Mutating a minibinder against a putative bacterial thymidylate synthase

The target is a putative thymidylate synthase from bacteria.

Target sequence: MEVLGLSLEVASPSSDDQIVSEKGDRYVIERMLKKFSKGVEMEDRPFTYGQLIYDMNGIDQFDWMVGRLRNKSETKSAAISLLVPGLNQANLPCLCVVDSKIRNGKLNLQFFFRSQNVFGRQYANLVAIARLQEKLAASVGCDIGILKGYIASAHIYEYDLEEARSLVEGRPLNIVDRYYSNGPASVRISS

Starting binder: MTVEEAEFFVRMAVYAAMPAAKPNGEISIVPEFEDDDGNRYRLKITAKNENGKRVIEEKKLEKL

Predicted complex (target, then binder):
């Protein structure tokens, strides 16, 4: 199931999640937070988001955004690219652009995803991006604004549809075997 | 995609956004989609995270 073009907004973003044990996989969140962290490498991919954010060819894009925002709070230019042009590799980053705007003393964050696994990854991606937003706002010294963005290919894989319907309709989930028959290491780590 | 399928998709996307929202924080999700007859739609769902519970506040369907 796929939507080509989905807008998403979280009016009061936070990385302090209390619902993951009921609605998502805590391992997936912890791995995503690690994937966004400075100085972290992972064996299953050429680059982590943390490498792209904090060390893209020796460029710390996070520090660069903080510097621009401190120099001129209402700057229109504080955007970074996580997509490296001309790569022929599989598993290119799904998160392509992050943009920061300070308006009325609040740091708003905007994003572009070329693709998003809504069921398996979206919750972890949004928590990690909310933490990035919190870090940016703290480093600049302003309040947290909204988190919003666009997803070009938002999708739910066919093998996840039954569990997704159970969550939405409040039905009992089919048992854990669906996740654990493949193990955490086999569950869509590359997405 | 039917309107029913689009609503299901957005309700799932709301659940997958709640972990990144403060308690009582608002979430807004807006797909554009096409049905089997070639009609195009925009469905806006606004919800809030009421202490871990999804509460739908608005559902607005627009034919494009």
């Amino acid at each position: 199931m796929e939507v080509l073009g989905l807008s998403l907004e979280v009016a009061s973003p936070s990385s302090d999640d209390q619902i993951v044990s009921e609605k998502g996989d805590r391992y997936v969140i912890e791995r995503m937070l690690k994937k966004f962290s400075k100085g972290v490498e992972m064996e299953d991919r050429p680059f982590t988001y943390g490498q792209l954010i904090y060390d893209m060819n020796g460029i710390d894009q996070f520090d660069w955004m903080v510097g621009r925002l401190r120099n001129k709070s209402e700057t229109k230019s504080a955007a970074i690219s996580l997509l490296v042009p001309g790569l022929n590799q599989a598993n290119l980053p799904c998160l392509c652009v992050v943009d920061s705007k300070i308006r009325n003393g609040k740091l708003n964050l905007q994003f572009f995803f070329r693709s998003q696994n809504v069921f398996g990854r979206q919750y972890a991606n949004l928590v990690a991006i909310a933490r990035l937003q919190e870090k940016l706002a703290a480093s600049v010294g302003c309040d947290i604004g909204i988190l919003k963005g666009y997803i070009a290919s938002a999708h739910i894989y066919e093998y996840d549809l039954e569990e997704a319907r159970s969550l939405v309709e409040g039905r009992p989930l089919n048992i854990v075997d669906r996740y654990y028959s493949n193990g955490p290491a086999s569950v869509r780590i590359s997405s | 995609m039917t309107v029913e399928e689009a609503e299901f998709f957005v309700r799932m996307a709301v659940y997958a956004a709640m972990p990144a929202a403060k308690p009582n924080g608002e979430i807004s999700i807006v797909p554009e989609f096409e049905d089997d007859d070639g009609n195009r739609y925009r469905l806006k769902i606004t919800a809030k995270n009421e202490n871990g519970k999804r509460v739908i506040e608005e559902k607005k369907l627009e034919k494009l």

All structures and outcomes here are computed predictions, with no binding measurements behind them.

1. F8Q is predicted to impair binding severely, so the starting design remains the running best. F8, on the binder's first helix, lies against target M1, I156, L161, A164, R165 and V168. Glutamine keeps only a faint contact with V168, and binder M1 and E5 also lose hold of target M1. The likely reason is that a flexible, polar amide cannot replace a broad aromatic ring on this mostly hydrophobic surface.

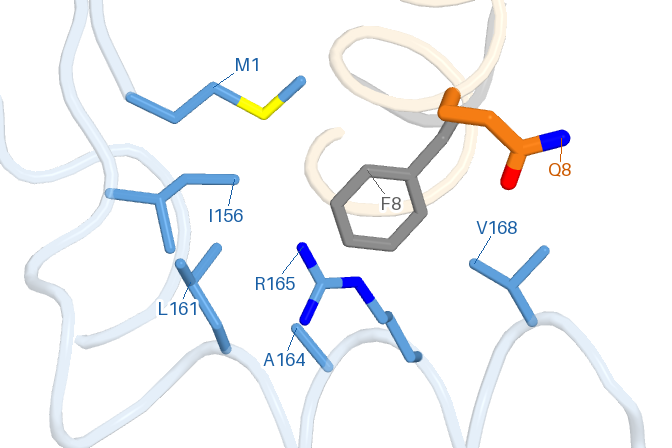
F8Q beside target M1, I156, L161, A164, R165 and V168, with the old side chain in gray, the new one in orange and target residues in blue. Each close-up shows one of several predicted models, with close polar atoms joined by dashes; some don't hold up in repeat predictions, and the text doesn't count them.

2. F9W with M18Y ranks far worse than the running best. Binder F9 sits among target M1, V3, L6, V118, A154, H155 and I156. Tryptophan keeps most of these and adds E2, but loses L6. Later in the same helix, binder M18 rests on target I19, whereas tyrosine only grazes I19 and K23. The larger indole may fit the F9 site poorly, or the stiffer tyrosine may be at fault; this pair cannot tell us which.

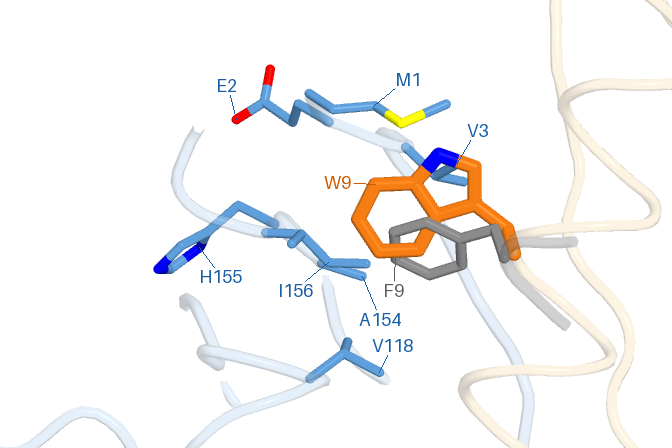
F9W with target M1, E2, V3, V118, A154, H155 and I156.

3. The design with M12K and A21L ranks far worse, and no reliable bound arrangement emerges for it. In the running best, helical binder M12 nestles against target F119, I156, A164, L167 and V168, while loop residue A21 only skims target V10, S12 and S14. Burying lysine's charge among hydrophobic side chains should be costly, which makes M12K the natural suspect. That is an inference from the old contacts, and A21L may contribute.

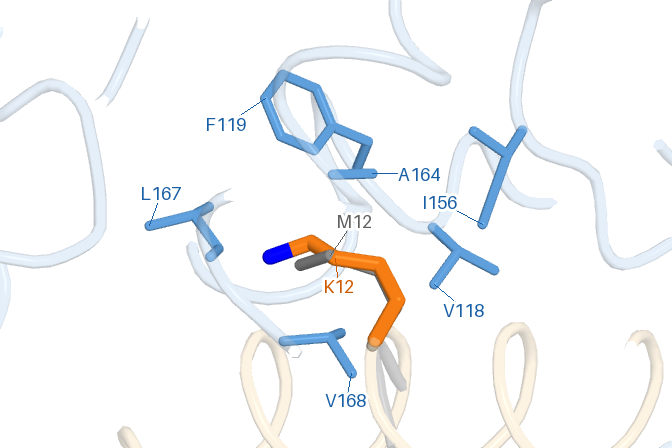
M12K, laid onto the earlier design's pose, with target V118, F119, I156, A164, L167 and V168.

4. A16S leaves predicted binding about the same and is not carried forward. Binder A16, late in the first helix, touches target V118 and Q122 and forms a main-chain hydrogen bond with Y123. Serine keeps that bond and the Q122 contact, and adds hydrogen bonds to Q122 and the V118 backbone. These may only repay the cost of taking a hydroxyl out of water.

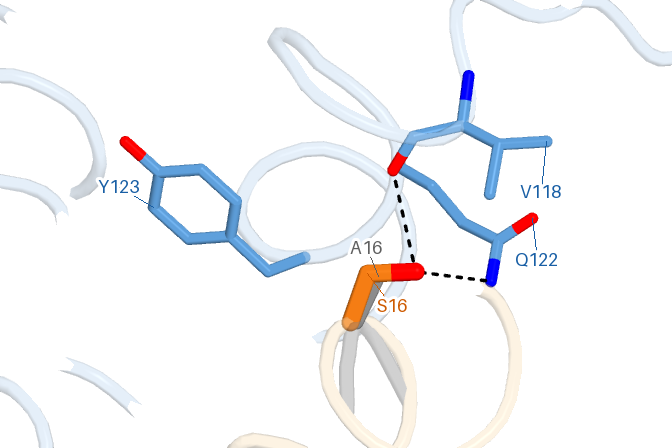
A16S with target V118, Q122 and Y123.

5. Combining F8M and A21L is predicted to impair binding heavily. Of the target residues that binder F8 covers, methionine retains only V168, and binder M1 and E5 again let go of target M1. In the loop, leucine makes a firmer contact with target V10 than alanine does. The losses resemble those of F8Q, suggesting that position 8 needs the ring's shape as well as hydrophobicity, although A21L could share the blame.

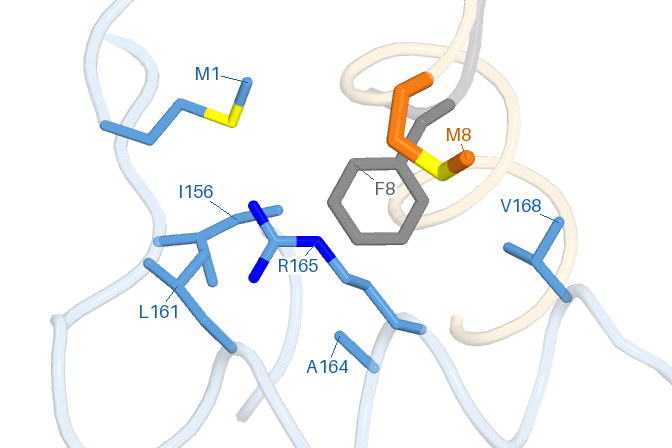
F8M with target M1, I156, L161, A164, R165 and V168.

6. A16L ranks about level with the running best, which stays unchanged. Leucine keeps the main-chain bond to target Y123 and the V118 contact, and reaches beyond alanine to F119 and L167. Meanwhile binder M12 gains target V118 but gives up L167 and V168, and binder F8 loses target I156. The extra bulk seems to redistribute packing without a net gain. Together with A16S, this marks position 16 as fairly tolerant.

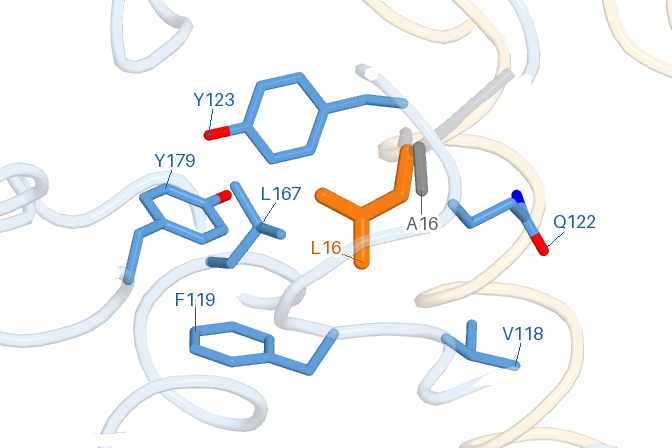
A16L with target V118, F119, Q122, Y123, L167 and Y179.

7. With M1L and A17V, the design ranks far worse. The binder's N-terminal M1 lies against target M1 and V3, while leucine merely brushes E2 and V3. At helix position 17, valine turns alanine's light contacts with target Q122 and L126 into closer packing. However, binder F8 loses target I156 and L161, and binder M12 loses target L167. Valine's branched side chain may nudge the helix out of place, though the weaker N-terminal contact could matter too.

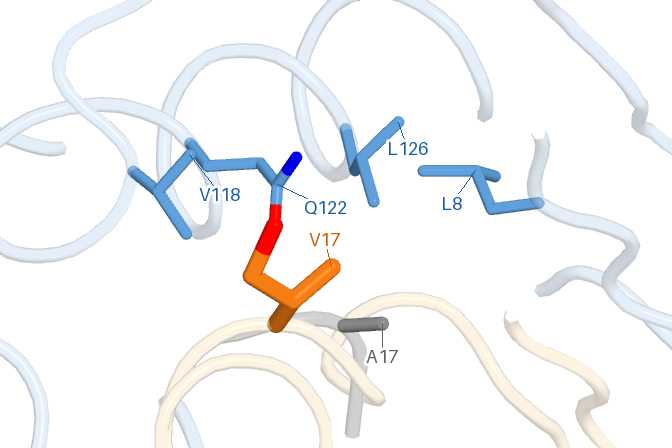
A17V with target L8, V118, Q122 and L126.

8. M1Q plus A21E brings a large drop in predicted binding. Glutamine trades the binder methionine's nonpolar contacts with target M1 and V3 for a hydrogen bond to the E2 backbone. Glutamate at loop position 21 leaves alanine's loose neighbors, target V10, S12 and S14, and only just reaches Q18. Binder A16 also loses target V118. Lost hydrophobic packing and a charge with no evident partner are both plausible causes.

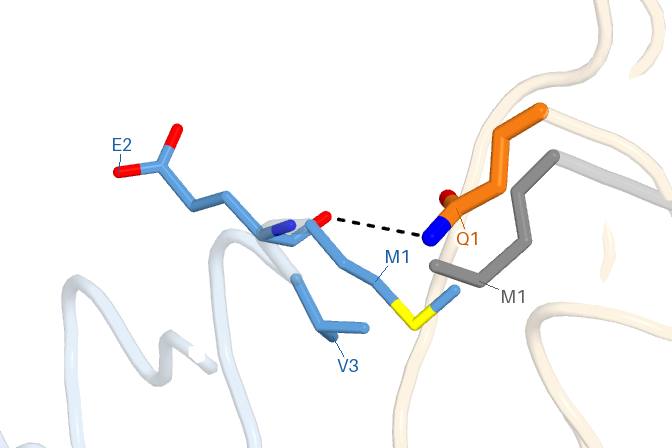
M1Q with target M1, E2 and V3.

9. The A20F and V30A design ranks much worse. Like the binder's loop alanine before it, F20 touches target L126 and V127 and makes a main-chain bond with S14, so the ring finds no new partners. On the binder's first strand, A30 preserves valine's backbone pairing with target S7. Elsewhere, binder M1, M18 and P19 lose target M1, I19 and D17, respectively. The contacts do not clearly explain so large a drop; crowding at position 20 and alanine's weaker preference for strands are possibilities.

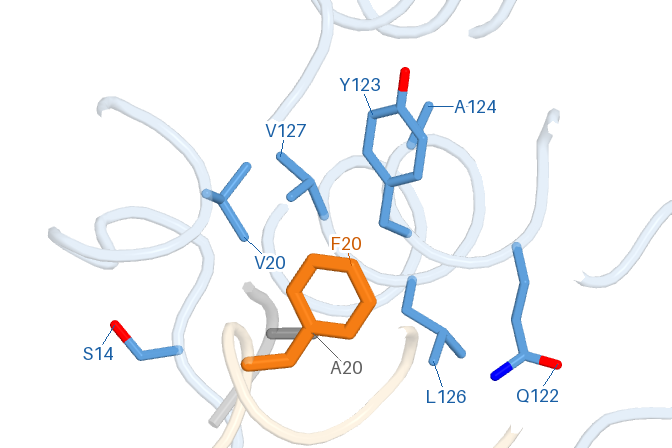
A20F with target S14, V20, Q122, Y123, A124, L126 and V127.

10. Together, F9R and E26I are predicted to impair binding greatly. Arginine touches target M1, E2 and V3 but abandons L6, V118, A154, H155 and I156, which surround binder F9. Isoleucine at loop position 26 maintains glutamate's main-chain bond to target A11. The contacts therefore point toward F9R, whose charged tip probably avoids the largely nonpolar site, but neither mutation is tested alone.

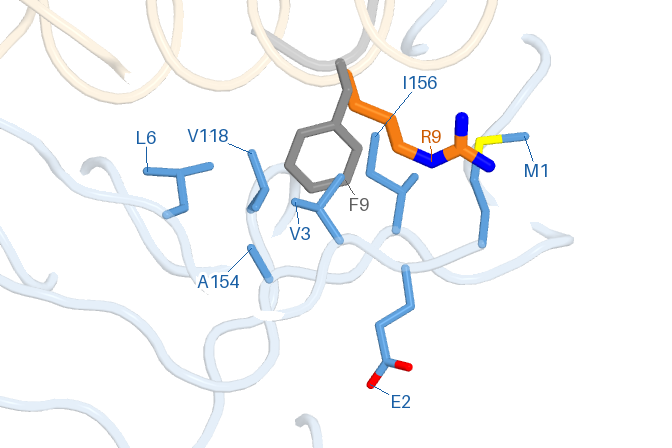
F9R with target M1, E2, V3, L6, V118, A154 and I156.

11. Pairing A13P with A17V ranks far worse. Binder A13 has a backbone hydrogen bond to target Q122; proline loses it and leans on V118. Valine at 17 now meets target Y123, away from alanine's neighbors L8, Q122 and L126, and binder F8 loses target I156 and L161. Proline lacks the amide hydrogen needed within a helix, so distortion is a reasonable guess. Still, A17V also appears in design 7, with the same losses at F8.

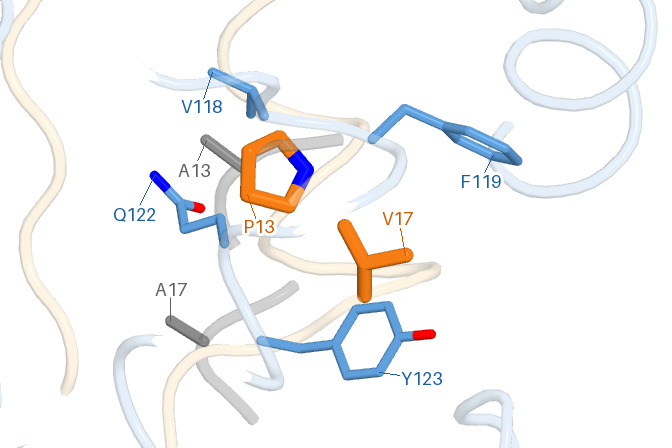
A17V and A13P, with the old binder laid onto the new pose, beside target V118, F119, Q122 and Y123.

12. P31A is predicted to improve binding and becomes the running best. Binder P31, in the first strand, rests against target V3, while alanine only lightly touches V3 and G5. Binder F9 gains target E2, and binder R11 gains a hydrogen bond to the target V168 backbone. On the other side of the ledger, binder E32 loses its main-chain bond with target G5, and binder P19 loses target D17. These trades do not obviously explain the gain. Perhaps removing proline's rigid ring lets the strand settle more comfortably.

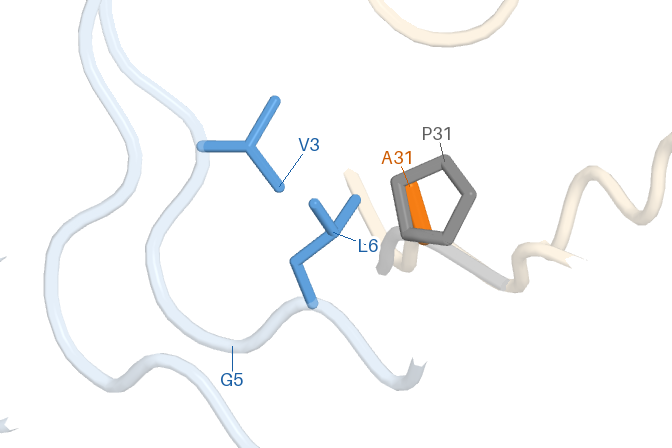
P31A with target V3, G5 and L6.

13. Adding P23A and E26N to the P31A design makes little difference to its rank, and neither is kept. Binder loop position 23 has no consistent target contact as either proline or alanine. N26 makes the same main-chain bond to target A11 as E26, an interaction that does not use the side chain. A salt bridge appears between binder E4 and target R165, while binder R54 loses its bond to the target V168 backbone, and these may roughly cancel.

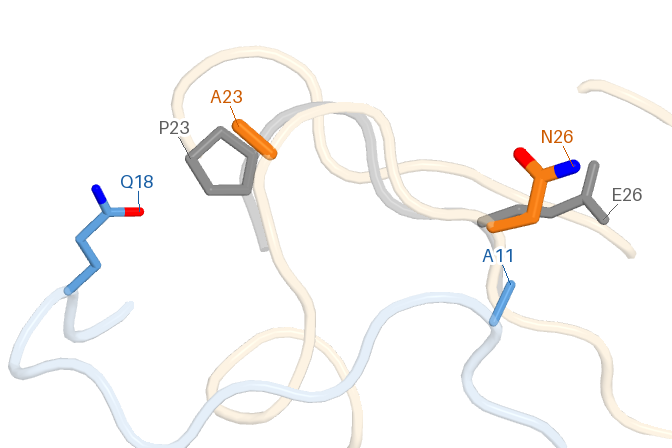
E26N and P23A, with target A11 and Q18.

14. A13L with A17P ranks far worse than the running best. Leucine contacts target L6 and V118 but loses the backbone bond that binder A13 makes to target Q122. Proline at 17 lies against target V20, K23 and Y123, away from L8, Q122 and L126. Binder F8 once more loses target I156 and L161, and binder R11 loses its bond to target V168. Added bulk, proline's backbone constraint, or both probably shift the helix.

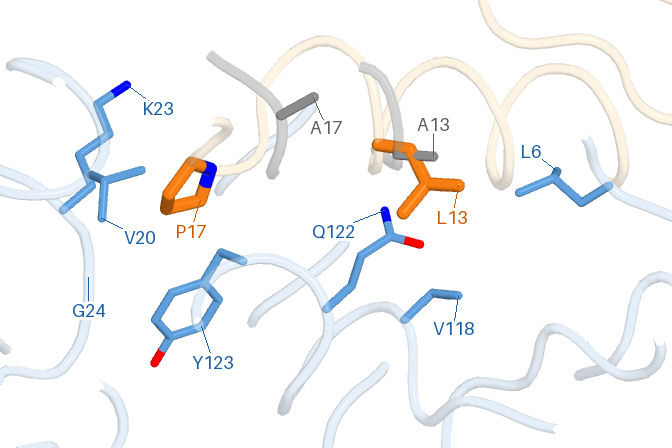
A17P and A13L, with the old binder laid onto the new pose, beside target L6, V20, K23, G24, V118, Q122 and Y123.

15. The design with I29V and N49R ranks better, and both mutations join P31A in the running best. On the binder's first strand, valine keeps isoleucine's contacts with target L6 and L8. On the second strand, asparagine's glancing contact with target I19 gives way to an equally light one between arginine and D17. Binder A17 now packs against target L8, binder E4 forms a salt bridge with target R165, and binder R54 moves its hydrogen bond from the backbone of target V168 to that of L167. The smaller valine may allow closer seating, and arginine may benefit from the nearby aspartate, but their contributions cannot be separated.

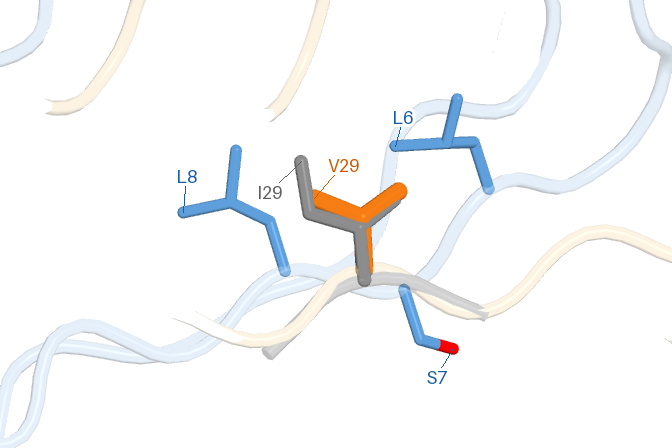
I29V with target L6, S7 and L8.

The best design overall carries I29V, P31A and N49R. It ranks far better than the start, and its interface is predicted with confidence.

Final binder: MTVEEAEFFVRMAVYAAMPAAKPNGEISVVAEFEDDDGNRYRLKITAKRENGKRVIEEKKLEKL

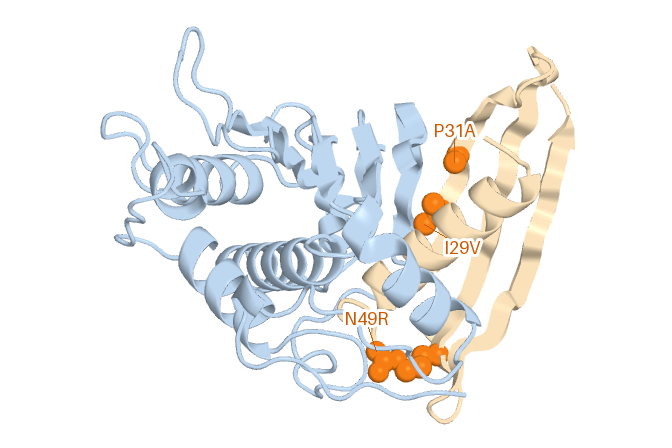
The whole final complex, with the target in pale blue, the binder in pale orange and side chains that differ from the start as orange spheres.

For this target, the predictions favor a hydrophobic helix face beside a paired strand. On the helix, keep phenylalanine at binder position 8 against target I156, L161, A164 and V168, phenylalanine at 9 against target V3, L6, V118 and I156, and methionine at 12 against target F119 and L167. Binder Y15 extends this face over target L167 and V168, while binder M1 covers target M1 and V3. Avoid polar or charged replacements at 1, 8, 9 and 12, bearing in mind that only F8Q is tested alone.

The predictions also favor alanine at binder positions 13, 17, 20 and 21, where every design with a larger side chain or proline ranks far worse, always alongside another mutation. Position 16 accepts serine or leucine without benefit. Preserve the main-chain bonds from binder A20, K22, E26, S28 and V30 to target S14, S12, A11, E9 and S7, respectively. Along that strand, the favored choices are alanine over proline at 31 and a compact hydrophobic residue at 29 facing target L6 and L8, with valine there supported only in combination with arginine at 49.